The target here is the DNA mismatch repair protein MutS from unclassified Candidatus Omnitrophota, possibly just one domain of it. The binder is a 71-residue helical miniprotein. I'll go through the variants in order, each built on and compared with the best design so far. The structures are computed models, and the binding outcomes are computational predictions made from them, not measurements; nothing here has been tested in the lab.

Target sequence: MNLKLDLHDIYSEGKQLEKALVDILSQAESKKAKMVEIIPGKGSGQLKKYVLRFLEKNYKGKYHRIEKDDKNWGRIFVHYRW

Starting binder: SMNKKILDEVEEGVAAAEAQPGITEAQAEKDDAMLEKVRHVMMSGEENPEINAKAERLLDRLLDRKAARNS

Predicted starting complex, target first:
């Protein structure tokens, strides 16, 4: 099972970034997801940095590995091993 | 600039919070508000590398504090 979080939609709707991240990662743990795809959106190298720092500091040890897509979309893949 | 002023205020607040033993619920709420301000600066399209570097350092400090209170 794979989950997706599009942060472009969250930002444009004024929702809190942290809550969105916590909620999708909580769903991943509850549902034993294999992977979560996080899409930072346009012009958002800084948002990508924020997400990576958040995962590294607040979810240390709770995922298997992070894969970064360096193409135009700048996506982040959080991989789990259950 | 406005972004620099925001970050200078956040830095003062983080330093004051770090000077206190422990993290209360009231301090956690203030930390979250400061984190939002840092995120806003990072998302603002700021081009000054010195201001962006400061935002990243403050982000790290605030996220370290968040990790500590969630442990």

In its model, the starting design sat against two helical stretches of the target, with the loop residues Y11, S12 and E13 beside them. Most of its contacts came from binder helix 3. There L59 and L63 covered Y50, R53, F54 and K57 of the target, while E56, D60, D64 and K66 made salt bridges to target K49, R53, K57 and E18. Helix 2 contributed less: M43 packed against target L47, and several of its neighbors only grazed the surface.

The first variant was L59A/A67V. Given this pair, the model expected binding that was much diminished, so the starting design stayed the best design so far. L59 had been lying against target Y50 and R53, and alanine leaves far less side chain to cover them. A67, near the end of the same helix, had only grazed K57 and N58. The variant didn't settle into a pose the model trusted, so what V67 did can't be read, and the two swaps can't be separated.

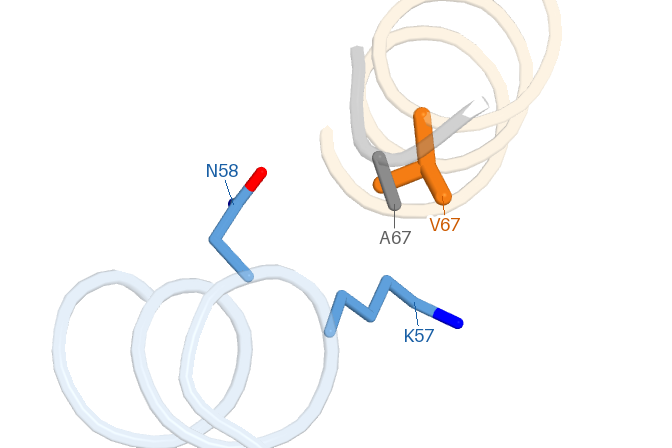
Close-up of A67V, with the old side chain gray, the new one orange, and target residues K57 and N58 blue. Only one of the repeated predictions is pictured each time, with dashes for its possible hydrogen bonds; the description keeps to bonds found in a majority of the models.

Next came E36D/R39E, both on helix 2. It was a variant whose predicted binding was far weaker than that of the best design so far, and the starting design was kept. E36 had no steady partner on the target, and R39 merely brushed Y11 and L17. R39E reversed a charge close to target acids E13 and E18, which may have hurt, but E36D came along with it and no reliable pose was left to check.

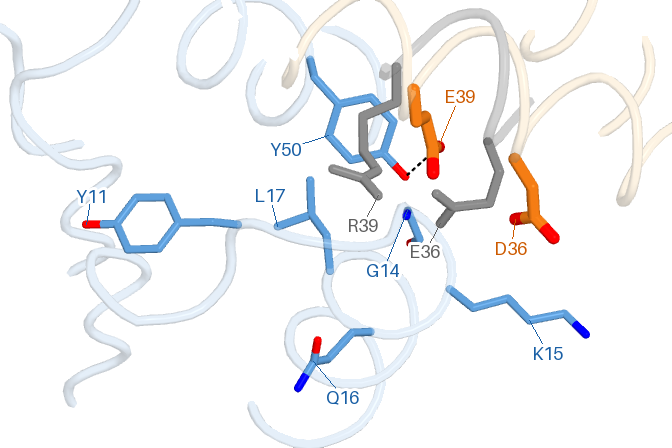
Close-up of R39E and E36D, with target residues Y11, G14, K15 and L17 among those drawn.

D60A was a single swap in the middle of helix 3. With it, the complex was predicted to form much less readily, so D60 stayed. That aspartate had a salt bridge to target R53 and also packed on K57. Alanine has no charge to offer either of those basic residues, which is the likely reason for the loss. As this was the only swap, the drop belongs to it.

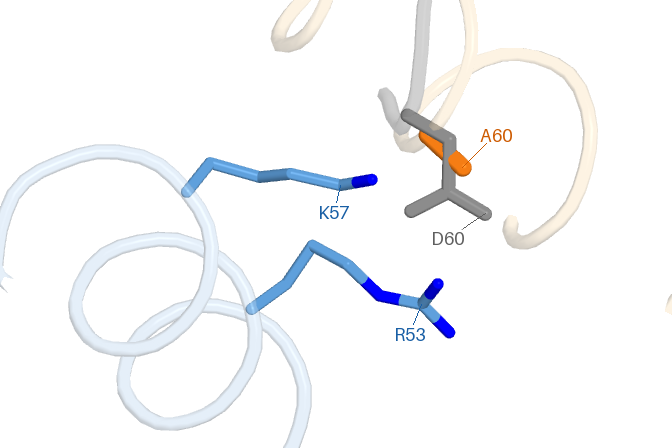
Close-up of D60A beside target residues R53 and K57.

D64A/K66A removed two charged side chains further along helix 3. On the prediction, the pair made binding much weaker, and the starting design was carried on. D64 had paired with target K57, and K66 had paired with target E18 while resting on N58. Alanine can't keep either salt bridge. That probably explains the fall, though not how much each residue was worth.

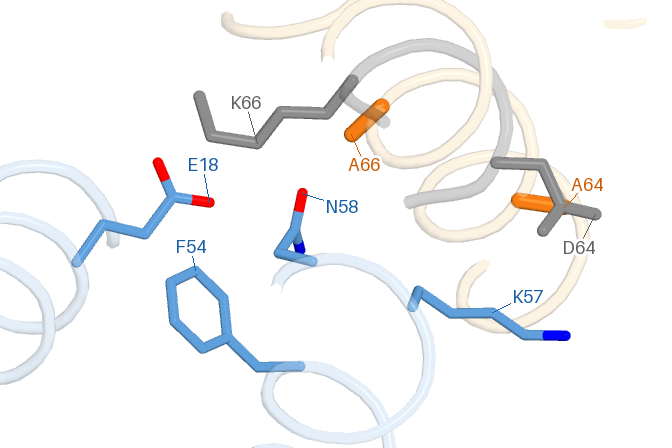
Close-up of K66A and D64A, with target residues E18, F54, K57 and N58.

M42Y/D64Q put an aromatic ring on helix 2 and a neutral amide on helix 3. In terms of binding the target, this presumably made the binder far inferior to the best design so far, which stayed as it was. M42 had made only light contact with target Q46 and Y50. D64 had its salt bridge to K57, and glutamine, though polar, has no charge to replace it. That loss is a plausible cause, but M42Y can't be cleared.

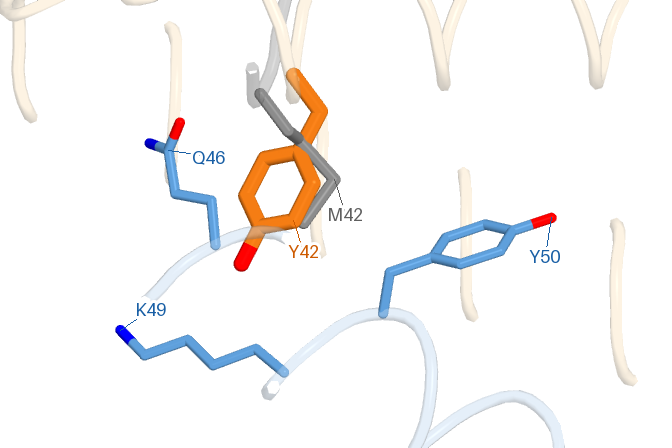
Close-up of M42Y, with target residues Q46, K49 and Y50.

D60Q/L63Y changed two neighbors in the core of the helix 3 contact. Against the target, the variant was predicted to perform far worse than the best design so far, so neither swap was kept. D60 lost the charge that had faced R53, just as it did in D60A. L63 had packed on R53, F54 and K57, with its own backbone hydrogen-bonded to N58. Tyrosine is bulkier and carries a polar hydroxyl, but its share of the damage is unknown.

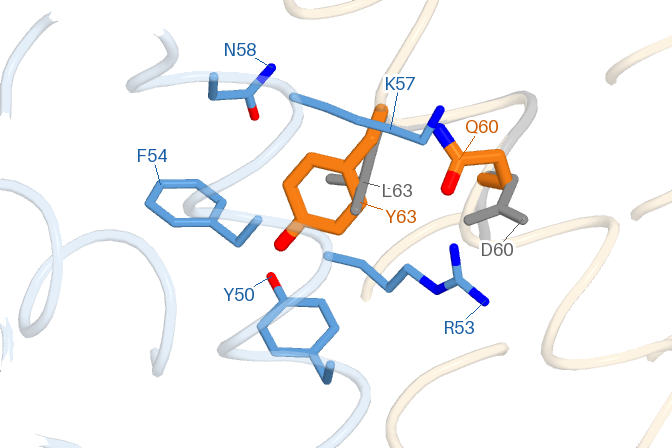
Close-up of L63Y and D60Q, the variant laid onto the earlier design's pose, with target residues R53, F54, K57 and N58 among those drawn.

L63K changed that leucine position by itself. Given this swap, the model expected binding that was greatly diminished, and L63 was retained. The leucine had sat among R53, F54 and K57, two of which are basic. A lysine there brings a third positive charge in place of a greasy side chain, so repulsion and lost packing both probably counted against it.

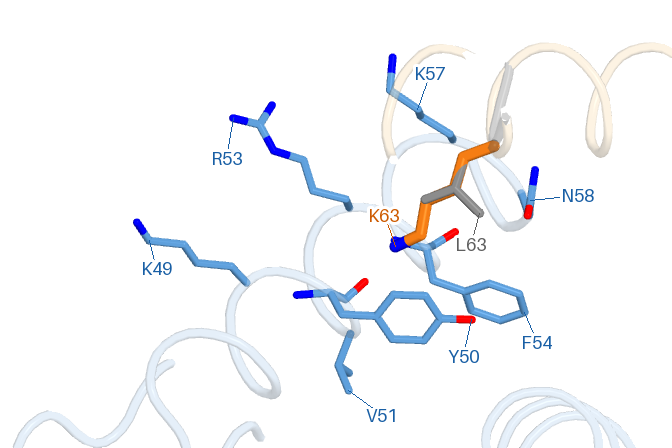
Close-up of L63K, the variant laid onto the earlier design's pose, with target residues R53, F54, K57 and N58 among those drawn.

E36L/M42S went back to helix 2. It was a variant whose predicted binding was weaker than that of the best design so far, a plain loss rather than a large one, and the starting design still stood. E36 had no lasting contact to lose. M42 had lightly touched Q46 and Y50, and serine is smaller and more polar, so it has less to lay against the tyrosine. That may be part of it, but the model gave no dependable pose and E36L was there too.

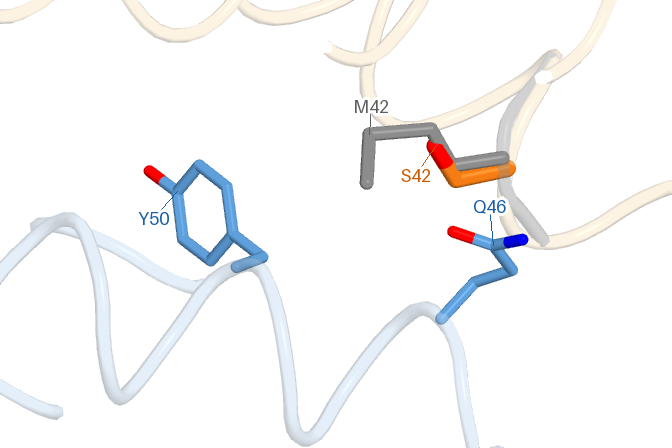
Close-up of M42S, the variant laid onto the earlier design's pose, with target residues Q46 and Y50.

L35F/A67I added bulk at two places. With both swaps, the complex was predicted to form much less readily, so neither was carried forward. L35 on helix 2 had just reached target Y50, and A67 on helix 3 had just reached K57 and N58. Both new side chains are larger, and one or both may have fitted badly, but this variant alone couldn't say which.

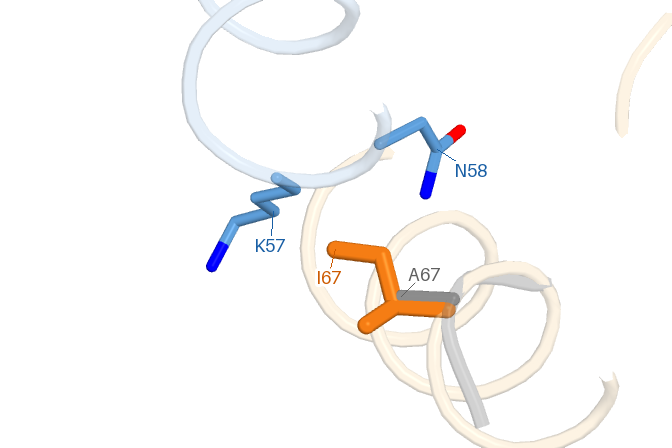
Close-up of A67I, the variant laid onto the earlier design's pose, with target residues K57 and N58.

N52Y/E56K changed the start of helix 3. On the prediction, it made binding much weaker, and the starting design was kept again. N52 had only skimmed target Q46, but E56 held a salt bridge with K49. Lysine at 56 sets positive against positive, a likely source of trouble. N52Y remains a possible accomplice.

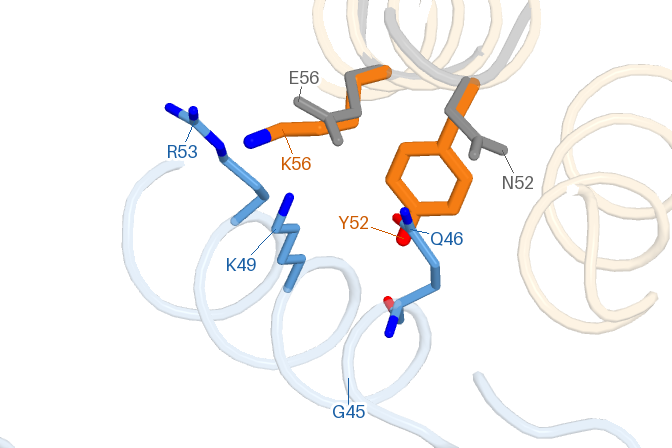
Close-up of E56K and N52Y, the variant laid onto the earlier design's pose, with target residues Q46, K49 and R53 among those drawn.

R39A/N52T trimmed an arginine on helix 2 and exchanged one small polar residue for another on helix 3. In terms of binding the target, this presumably made the binder far superior to the starting design, and it became the best design so far. R39 had scarcely touched Y11 and L17, whereas A39 packed on target G14 and Y50. T52 packed on Q46, which N52 had only skimmed. A small nonpolar residue may suit the surface near position 39 better than a long charged one, but the gain belongs to the pair.

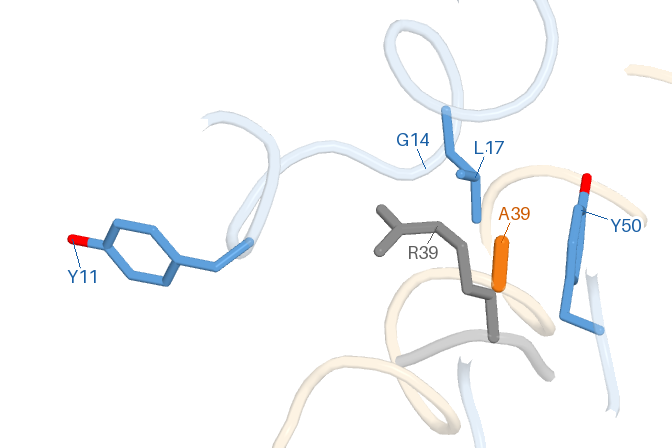
Close-up of R39A, with target residues Y11, G14, L17 and Y50.

L35F was then tried alone, on the new background. Against the target, it was predicted to perform far worse than the best design so far, so L35 stayed. The leucine had only light contact with Y50. The larger, rigid phenylalanine was probably too much for the space, although without a trustworthy pose that is a guess. It does show that this swap was harmful without A67I beside it.

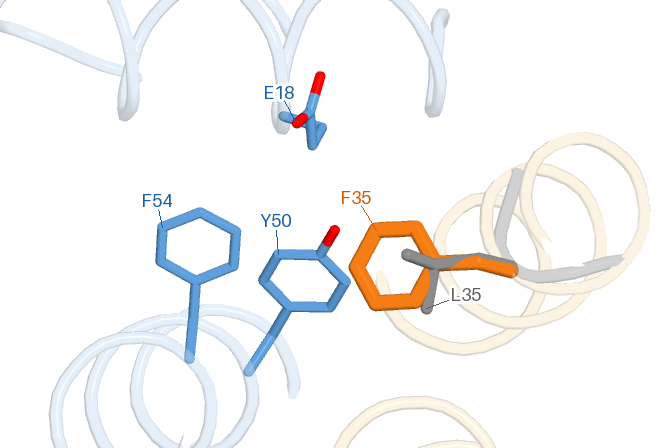
Close-up of L35F, the variant laid onto the earlier design's pose, with target residues E18, Y50 and F54.

N48D/L63F paired a loop swap with another change at position 63. Given these two, the model expected binding that was diminished, and the best design so far was unchanged. Here the pose held. Residue 48 had no steady contact before or after. F63 still packed on R53, F54 and K57 and added Y50, but the backbone hydrogen bond from residue 63 to N58 was gone, and K66 no longer packed on N58. The extra aromatic contact apparently didn't make up for those losses.

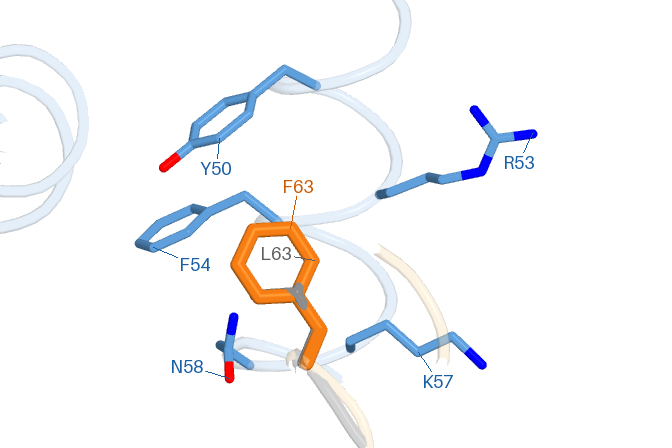
Close-up of L63F, with target residues Y50, R53, F54, K57 and N58.

E47K/T52N reversed a charge in the loop and returned position 52 to its original asparagine. It was a variant whose predicted binding was stronger than that of the best design so far, and it took over that role. The contacts don't explain why. Residue 47 had no steady partner on the target either way, and N52 packed on Q46 just as T52 had.

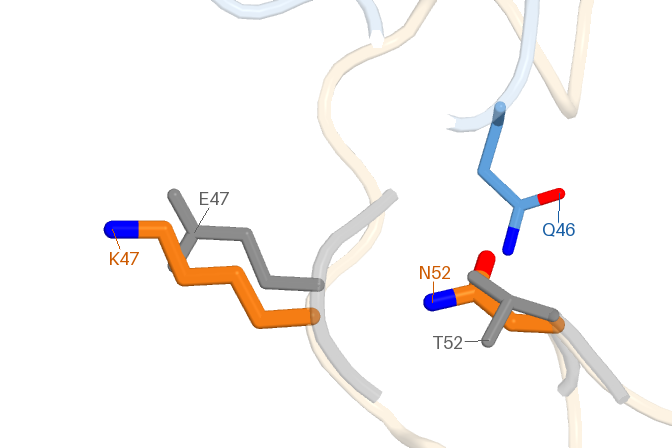
Close-up of T52N and E47K, with target residue Q46.

E56D/D60Y altered two acids on helix 3. With both swaps, the complex was predicted to form much less readily, so both acids were kept. In this background E56 had salt bridges to K49 and R53, and D60 had one to R53 while packing on K57. Tyrosine gives up the charge at 60. Aspartate keeps it at 56 but is shorter, so it may not have reached as well. The two effects can't be pulled apart.

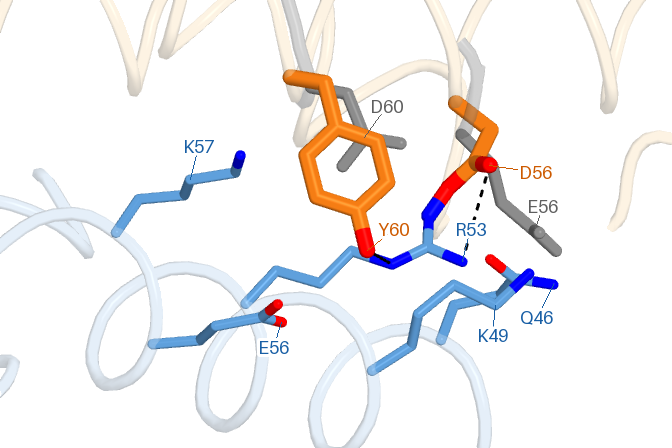
Close-up of E56D and D60Y, with target residues K49, R53 and K57 among those drawn.

A39F put a large aromatic where the small alanine had been. On the prediction, it made binding stronger, and it became the new best design so far. A39 had packed on L17 and Y50; F39 kept both and added E13 and G14. The wider nonpolar contact is the likely reason. Nearby, the E36 side chain moved its hydrogen bonding from the backbone of L17 to the backbones of G14 and K15, and D32 no longer sat close to the like-charged E18.

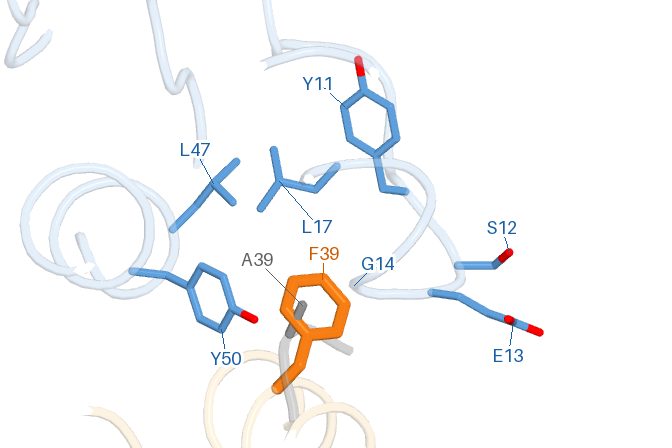
Close-up of A39F, with target residues E13, G14, L17 and Y50 among those drawn.

That last variant was the overall best, predicted to bind far better than the starting design. It differs from the start at only two positions, E47K and R39F, since position 52 went back to asparagine.

Final binder: SMNKKILDEVEEGVAAAEAQPGITEAQAEKDDAMLEKVFHVMMSGEKNPEINAKAERLLDRLLDRKAARNS

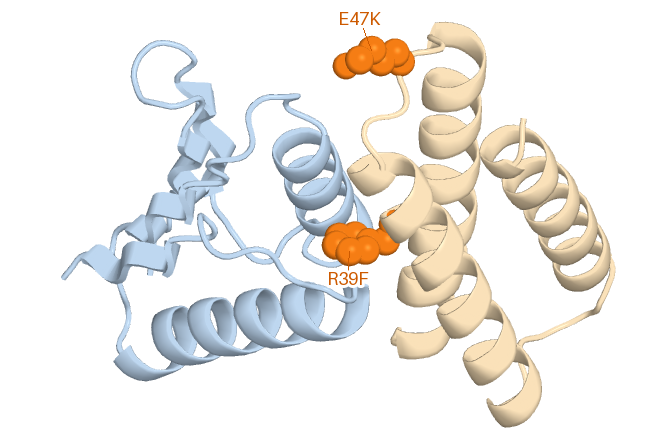
The whole final complex, with the target pale blue, the binder pale orange, and the side chains that differ from the start shown as orange spheres.

So what does this target want? The predictions favor a helix 3 that matches its basic surface with acids and fills the gaps with leucine. D60 is the firmest case: alanine alone was very costly, and glutamine and tyrosine also failed in company. D64 should probably stay acidic too, facing K57, though its swaps always came with others. E56 looks useful near K49 and R53 on the same terms, and K66 suits E18. L63 wants to remain leucine: lysine failed alone, and the larger aromatics failed in pairs. L59 probably needs its bulk over Y50 and R53.

On helix 2, position 39 favors a nonpolar side chain, with phenylalanine predicted to beat alanine beside L17 and Y50. Keep L35, because phenylalanine failed there even alone. M42 is best left as it is, with the caution that both of its swaps had partners. In the loop, K47 is worth keeping, but I wouldn't build a rule on it. Above all, the predictions favor avoiding three things: stripping the acids that face R53 and K57, putting positive charge among the target's basic residues, and assuming that a bigger side chain always helps. It did at 39, and it didn't at 35.